The target is an Immunity protein 40 domain-containing protein from Microcystis.

Target sequence: MLKEQQLFDLYSSYGFTQGEELYLPISHSLNFLQDCQQNELAIIGIEGFIYENGEIIPQLDLIADFSSISTSDWQNYQNICNSAAKNFLLSVNIKDKSMVFNFVILSRYEWENSIYSRFK

Starting nanobody, numbered sequentially along the chain: QVQLVESGGGLVQAGGSLRLSCAASGFTFTYPAEAWYRQAPGKEREWVAAIFWRRGTTRYADSVKGRFTISRDNAKNTVYLQMNSLKPEDTAVYYCNVAQLVDVASNEQYWGQGTQVTVSA

Co-folded model of the target and the binder:
Amino acid sequence: MLKEQQLFDLYSSYGFTQGEELYLPISHSLNFLQDCQQNELAIIGIEGFIYENGEIIPQLDLIADFSSISTSDWQNYQNICNSAAKNFLLSVNIKDKSMVFNFVILSRYEWENSIYSRFK
Amino acid sequence: QVQLVESGGGLVQAGGSLRLSCAASGFTFTYPAEAWYRQAPGKEREWVAAIFWRRGTTRYADSVKGRFTISRDNAKNTVYLQMNSLKPEDTAVYYCNVAQLVDVASNEQYWGQGTQVTVSA
């Protein structure tokens, strides 16, 4: 089971890192999402950007925030978040090859110690 | 209803400073992101700075790095743009933009009406 940092390190060669944040093109973002699902990680936010000439330009219409989801069960929480993340990424009309994404991730451990769990 | 009230624009000499504010009301949740854009006469609107809900990460356009600082005061529900070492090319109408997603397929964006910044030589 890979921890968030190990998965982040694995994907660093498929995108780029700036300010300790990983940025991935859409094709690798879908793979990253699948690996998050397999490693007890929930995607709770997605931020989209245009990367041009070394500049990371935010696209505020490409922001997804699932952090308001609250369940009593980790498996349901993870499935709802990551399914929503997948649907968001599939809904993006990629007409600009410069599009990259970063992700806000919550581990099972973090979820169990957070306001997102009803069992705290 | 969400409303954005921008303030702090004006006329300033080159090398001077201004602080723009964007006060938001009508939200039931913390903003996921806020950005400042600007538009000079005859030019397309361009991104200037952004602050993201994710850990308060800040990003800047290359033309303003080191001179401008974006920050947020959650208690006042207000985002600031501190502009230092202003240049004539910073002259523009500055717009506040707030984005909040309400679900996977919906994106609600809100724009202020803009505030004029004029930098004289």
């Amino acid at each position: 089971m890979l921890k968030e940092q190990q998965l982040f390190d694995l994907y660093s060669s498929y995108g780029f890192t700036q300010g300790e944040e990983l940025y991935l093109p859409i094709s690798h973002s879908l793979n990253f999402l699948q690996d998050c699902q397999q490693n007890e990680l929930a995607i709770i936010g997605i931020e989209g950007f245009i990367y041009e000439n070394g500049e990371i330009i935010p696209q505020l219409d490409l922001i997804a925030d699932f952090s308001s989801i609250s369940t009593s069960d980790w498996q349901n929480y993870q499935n709802i978040c990551n399914s929503a993340a997948k649907n968001f990424l599939l809904s993006v009309n990629i007409k600009d090859k410069s599009m990259v994404f970063n992700f806000v991730i919550l581990s099972r451990y973090e979820w169990e110690n957070s306001i997102y769990s009803r069992f705290k | 209803q969400v409303q954005l009230v921008e303030s702090g624009g004006g006329l300033v000499q080159a090398g001077g400073s201004l602080r723009l504010s964007c006060a938001a009301s009508g939200f039931t949740f913390t903003y996921p992101a806020e950005a400042w854009y600007r538009q000079a006469p005859g030019k397309e609107r361009e991104w200037v700075a952004a602050i993201f809900w994710r850990r308060g990460t800040t990003r800047y356009a290359d033309s303003v790095k080191g001179r401008f600082t974006i920050s947020r005061d959650n208690a006042k529900n207000t985002v600031y743009l501190q502009m230092n070492s202003l240049k004539p090319e910073d002259t523009a109408v500055y717009y506040c933009n707030v984005a909040q997603l309400v679900d996977v397929a919906s994106n609600e964006q809100y724009w202020g009406q803009g505030t004029q910044v004029t930098v004289s030589a």

All structures and outcomes here are computed rather than measured, so read every effect on binding as a prediction.

## Trial 1: A35F

The starting nanobody has no reliable pose on the target, so its contacts are unknown. What verdict would you give A35F, in CDR1?

Prediction: Unfavourable; computed binding goes down. The pose stays uncertain, leaving no contacts to explain the effect of the added ring.

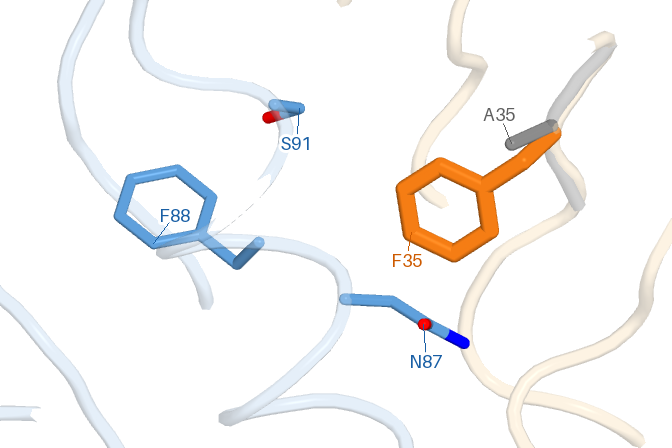
A35F near target N87, F88 and S91, with the old binder laid onto the new pose (old side chain gray, new one orange, target residues blue). These views use one predicted model apiece and draw its polar contacts as dashes; the description keeps to bonds found in a majority of the models.

## Trial 2: R59A

R59A removes a long, positive side chain from CDR2. How does binding shift, if at all?

Prediction: It is expected to shift downward. Neither version settles convincingly on the target, so the cause is unclear.

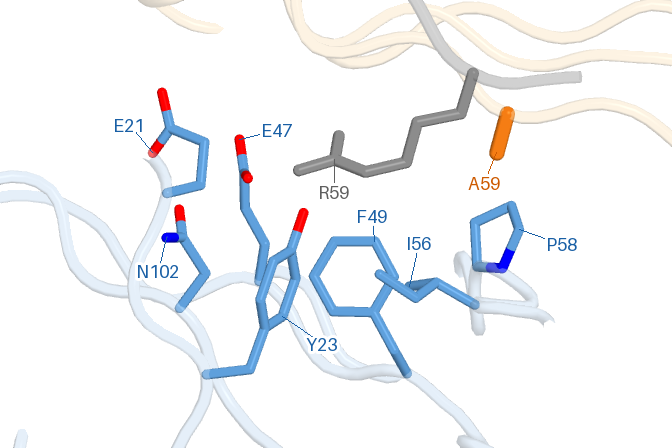
R59A, shown with target residues including E21, Y23, E47 and F49.

## Trial 3: A33G

Would A33G, which takes a methyl group from CDR1, tighten or loosen the grip on the target?

Prediction: Loosen it, as modelled. Glycine may make the loop more flexible, but there is no dependable pose to support that reading.

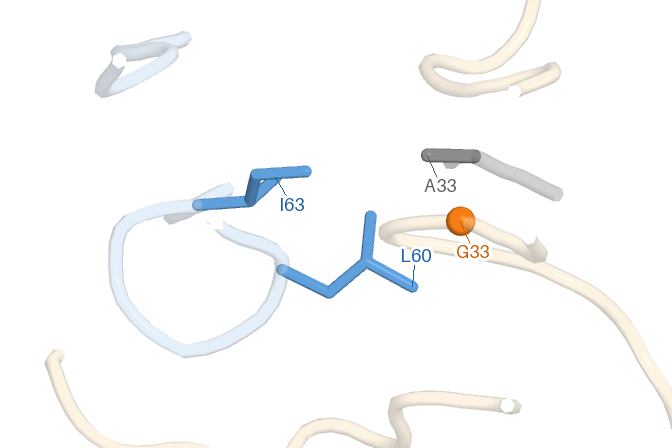
A33G beside target L60 and I63.

## Trial 4: R54G

R54G strips a charged CDR2 side chain away entirely. What is your verdict?

Prediction: Unfavourable; predicted binding falls. With the placement still unresolved, lost charge, lost bulk and added flexibility cannot be told apart.

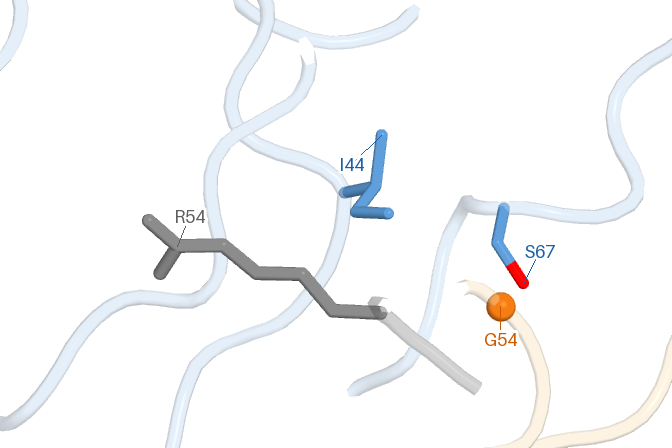
R54G near target I44 and S67, with the old binder laid onto the new pose.

## Trial 5: Q109R

Can you tell how binding shifts when Q109R puts a positive charge in place of a neutral amide in CDR3?

Prediction: Computed binding shifts downward. No trustworthy contacts emerge to say why.

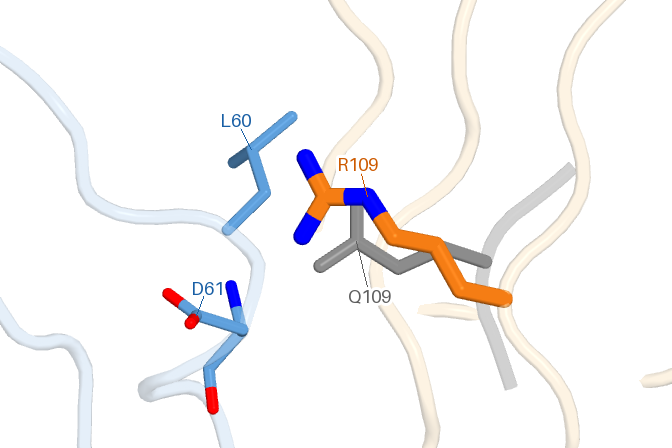
Q109R beside target L60 and D61.

## Trial 6: F52R

F52R trades an aromatic ring in CDR2 for a flexible, charged side chain. Would the grip tighten or loosen?

Prediction: It is expected to loosen. The nanobody still lacks a clear pose, so the loss cannot be traced to an interaction.

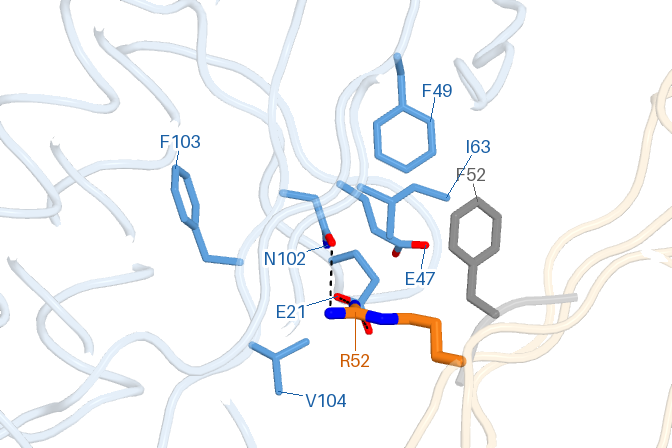
F52R, shown with target residues including E21, E47, F49 and I63.

## Trial 7: F52Q

How would you judge F52Q, a polar but uncharged replacement at the same position?

Prediction: Unfavourable; modelled binding goes down. The pose remains doubtful, though the losses with both arginine and glutamine suggest a preference for a nonpolar side chain.

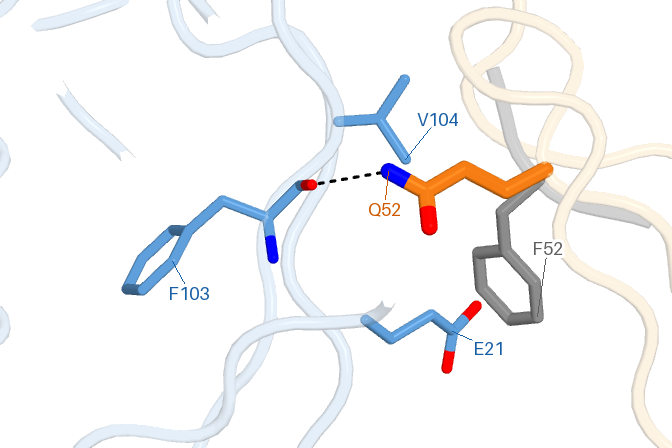
F52Q near target E21, F103 and V104, with the old binder laid onto the new pose.

## Trial 8: A50W

A50W puts a bulky indole in place of a methyl group in CDR2. Which way does binding move, if either?

Prediction: Predicted binding moves downward, with no settled pose to explain it. The starting nanobody is still the current lead.

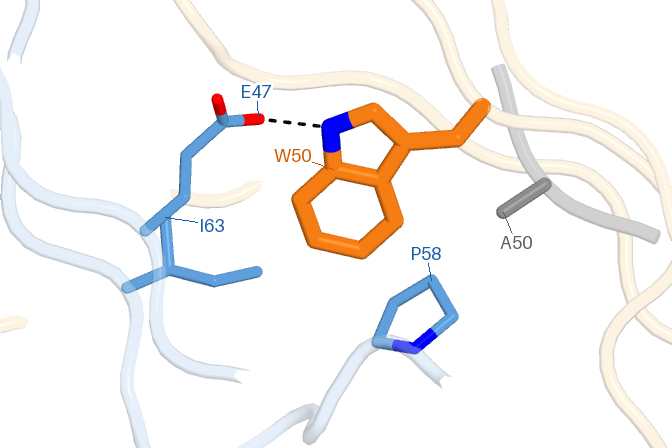
A50W beside target E47, P58 and I63.

## Trial 9: P32V

Would P32V, which exchanges a rigid CDR1 proline for a branched nonpolar residue, tighten or loosen the grip?

Prediction: Tighten it, as modelled. A credible pose now appears, with V32 resting against target I63. Removing proline may let the loop adopt a better-fitting shape while valine supplies a hydrophobic contact. This variant becomes the current lead.

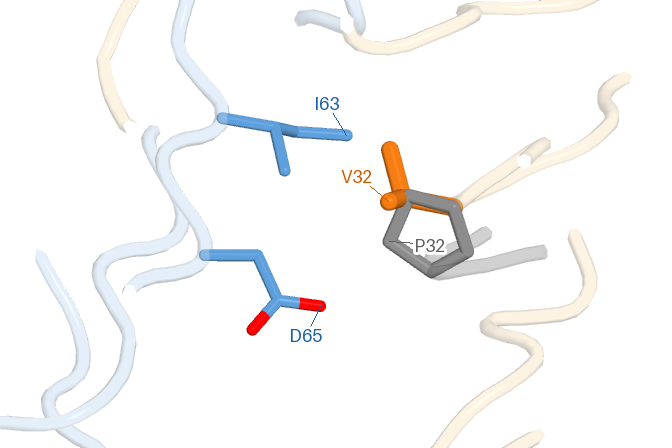
P32V beside target I63 and D65.

## Trial 10: R55D

In the current lead, R55 of CDR2 forms a salt bridge with target E21 and lies against target V104. What verdict would you give R55D?

Prediction: Unfavourable; computed binding drops. The pose becomes unreliable again, probably because reversing the charge turns attraction to target E21 into repulsion.

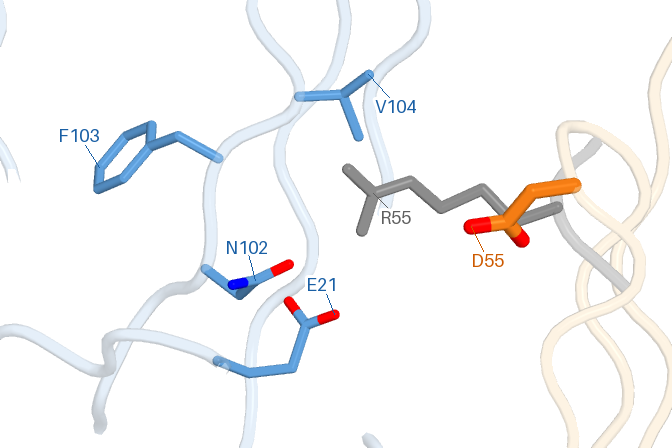
R55D, shown with target E21, N102, F103 and V104.

## Trial 11: R55K

R55K puts lysine in place of that same arginine, next to target E21 and V104. Does binding shift?

Prediction: It is expected to stay about level. K55 keeps both the salt bridge and the packing contact, suggesting that either long, positive side chain serves here. The current lead retains R55.

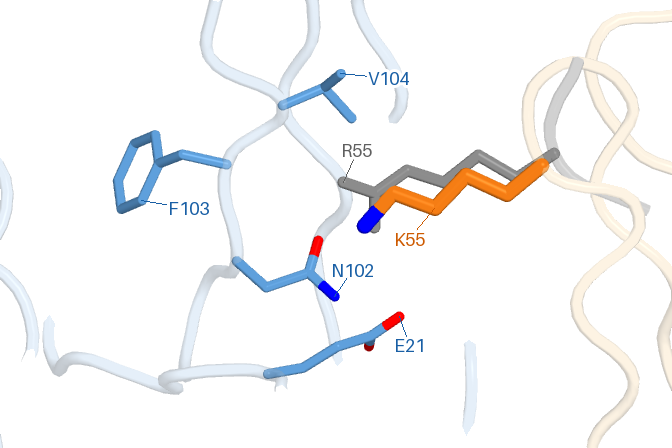
R55K, shown with target E21, N102, F103 and V104.

## Trial 12: E34G

E34 in CDR1 only grazes target L60. Would E34G tighten or loosen the grip?

Prediction: Neither, likely; modelled binding is about the same. G34 has similarly faint contact with target L60, so the glutamate side chain seems to contribute little. The replacement is not carried forward.

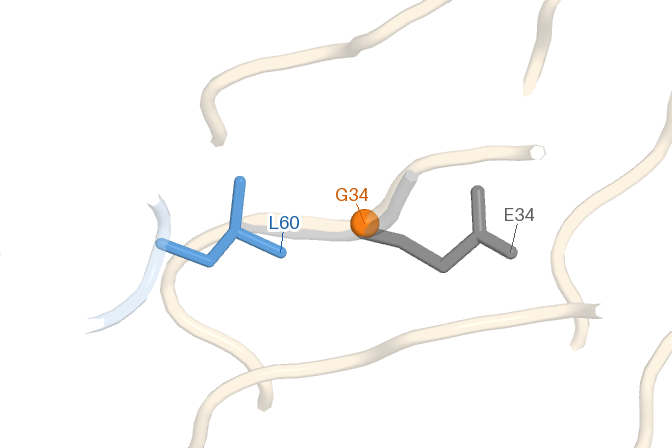
E34G beside target L60.

## Trial 13: L101R

L101 in CDR3 sits against target D65. What is your verdict on L101R?

Prediction: Unfavourable; predicted binding goes down. Although arginine could in principle pair with the aspartate, the variant has no dependable pose. Leucine's compact, nonpolar shape may matter more here than an opposite charge.

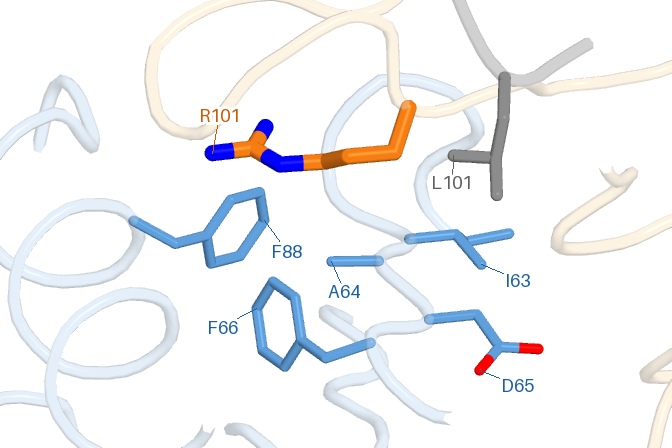
L101R, shown with target I63, A64, D65, F66 and F88.

## Trial 14: A35L

The small A35 of CDR1 touches target L60. How does binding shift, if at all, with A35L?

Prediction: Computed binding shifts sharply downward, and the nanobody loses its defined placement. Together with the phenylalanine result on the starting design, this suggests there is little room for bulk, whether at the interface or within the nanobody itself.

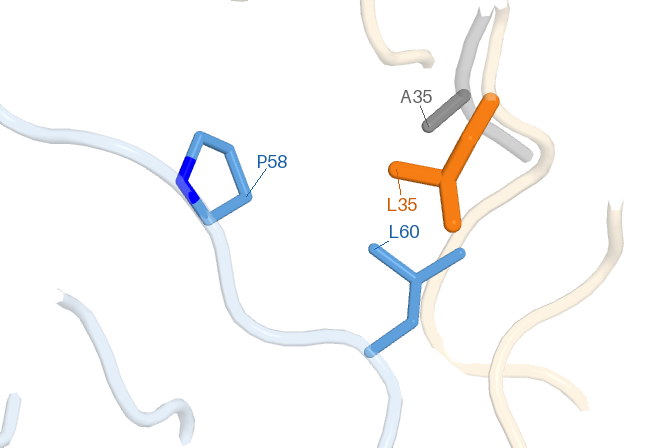
A35L near target P58 and L60, with the variant laid onto the earlier design's pose.

## Trial 15: F52D

The ring of binder F52 nestles among target E47, F49, P58 and I63. Would F52D tighten or loosen the grip?

Prediction: It is expected to loosen. D52 brings its negative charge close to target E47, and binder V32 loses contact with target I63. Repulsion and lost nonpolar packing probably both contribute, so F52 stays.

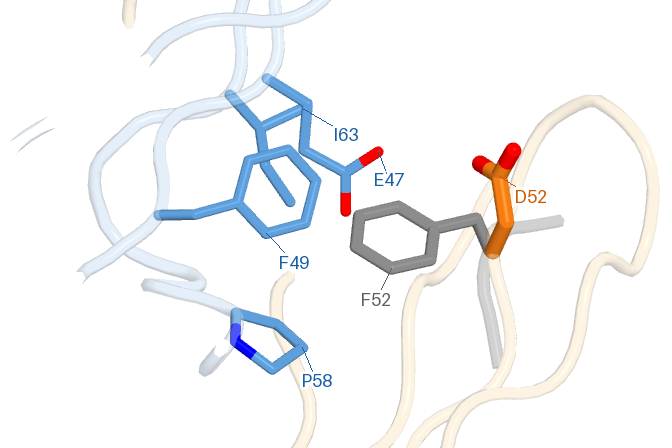
F52D among target E47, F49, P58 and I63.

## Trial 16: R54L

R54 in CDR2 makes a salt bridge with target D65, and both touches and hydrogen-bonds to target S67. What verdict would you give R54L?

Prediction: Strongly favourable; predicted binding rises by a large margin. L54 gives up those polar interactions and leans on target V104. Burying nonpolar surface may be worth more than a salt bridge that competes with water. Glycine, which hurt the starting design, offers no such surface. P32V/R54L becomes the current lead.

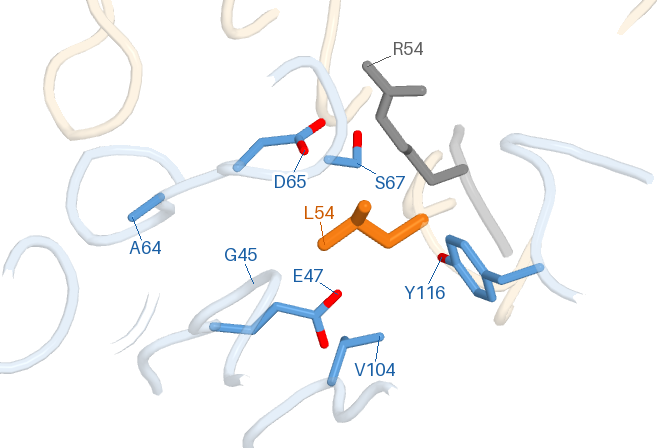
R54L, shown with target residues including E47, D65, S67 and V104.

## Trial 17: F52L

Binder F52 still contacts target E47, F49, P58 and I63. Can you tell how binding shifts with F52L?

Prediction: Modelled binding shifts upward. L52 keeps all of those contacts except target I63. Binder L54 leaves target V104 and meets target E47 and I63, while binder A35 loses contact with target L60. Unlike arginine, glutamine and aspartate, leucine keeps the position nonpolar, and its smaller size may let CDR2 settle more snugly. The replacement is kept.

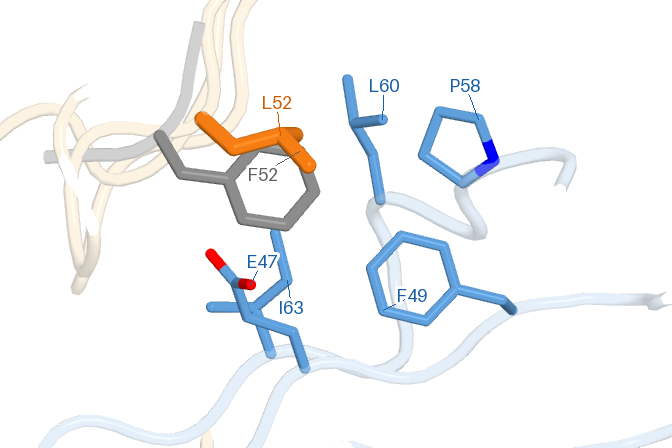
F52L among target E47, F49, P58, L60 and I63.

## What this target wants from a binder

The best design overall is P32V/F52L/R54L. It is predicted to bind far better than the start, with moderate confidence in its modelled interface.

Final sequence: QVQLVESGGGLVQAGGSLRLSCAASGFTFTYVAEAWYRQAPGKEREWVAAILWLRGTTRYADSVKGRFTISRDNAKNTVYLQMNSLKPEDTAVYYCNVAQLVDVASNEQYWGQGTQVTVSA

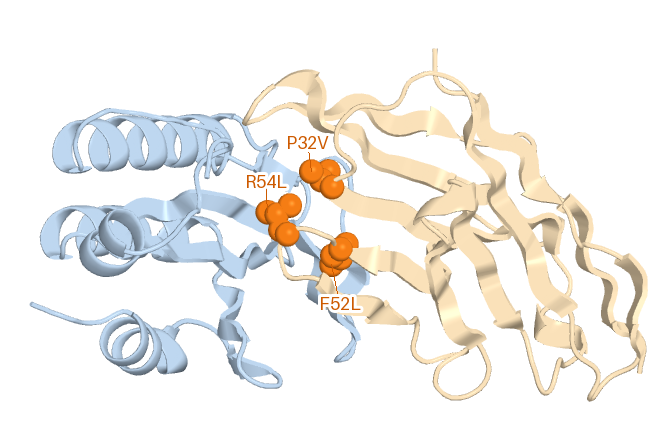
The final complex, with the target pale blue, the binder pale orange and the P32V/F52L/R54L side chains as orange spheres.

The predictions favor moderately sized nonpolar side chains at three binder positions: V32 on target I63, L52 on target E47, F49 and P58, and L54 on target G45, E47, I63 and D65. They also favor a long, positive side chain at binder position 55, near target E21. In the final model, R55 lies against target E21, E47 and V104 and hydrogen-bonds to the backbone of target F103, while binder R59 supplies the salt bridge to target E21 and a hydrogen bond to target Y23.

CDR3 extends the interface. Binder L101 touches target D65, and binder A99 and Q109 join A33 of CDR1 around target L60. Binder V104 and N107 hydrogen-bond to the target backbone, and framework W47 covers target I57 and P58, though no trial tests these three binder residues.

The predictions argue against bulk at binder position 35, polar or charged residues at 52, negative charge at 55 and arginine at 101. A33G, A50W, R54G, R59A and Q109R also lower predicted binding, but that evidence comes only from the starting design, whose pose is uncertain.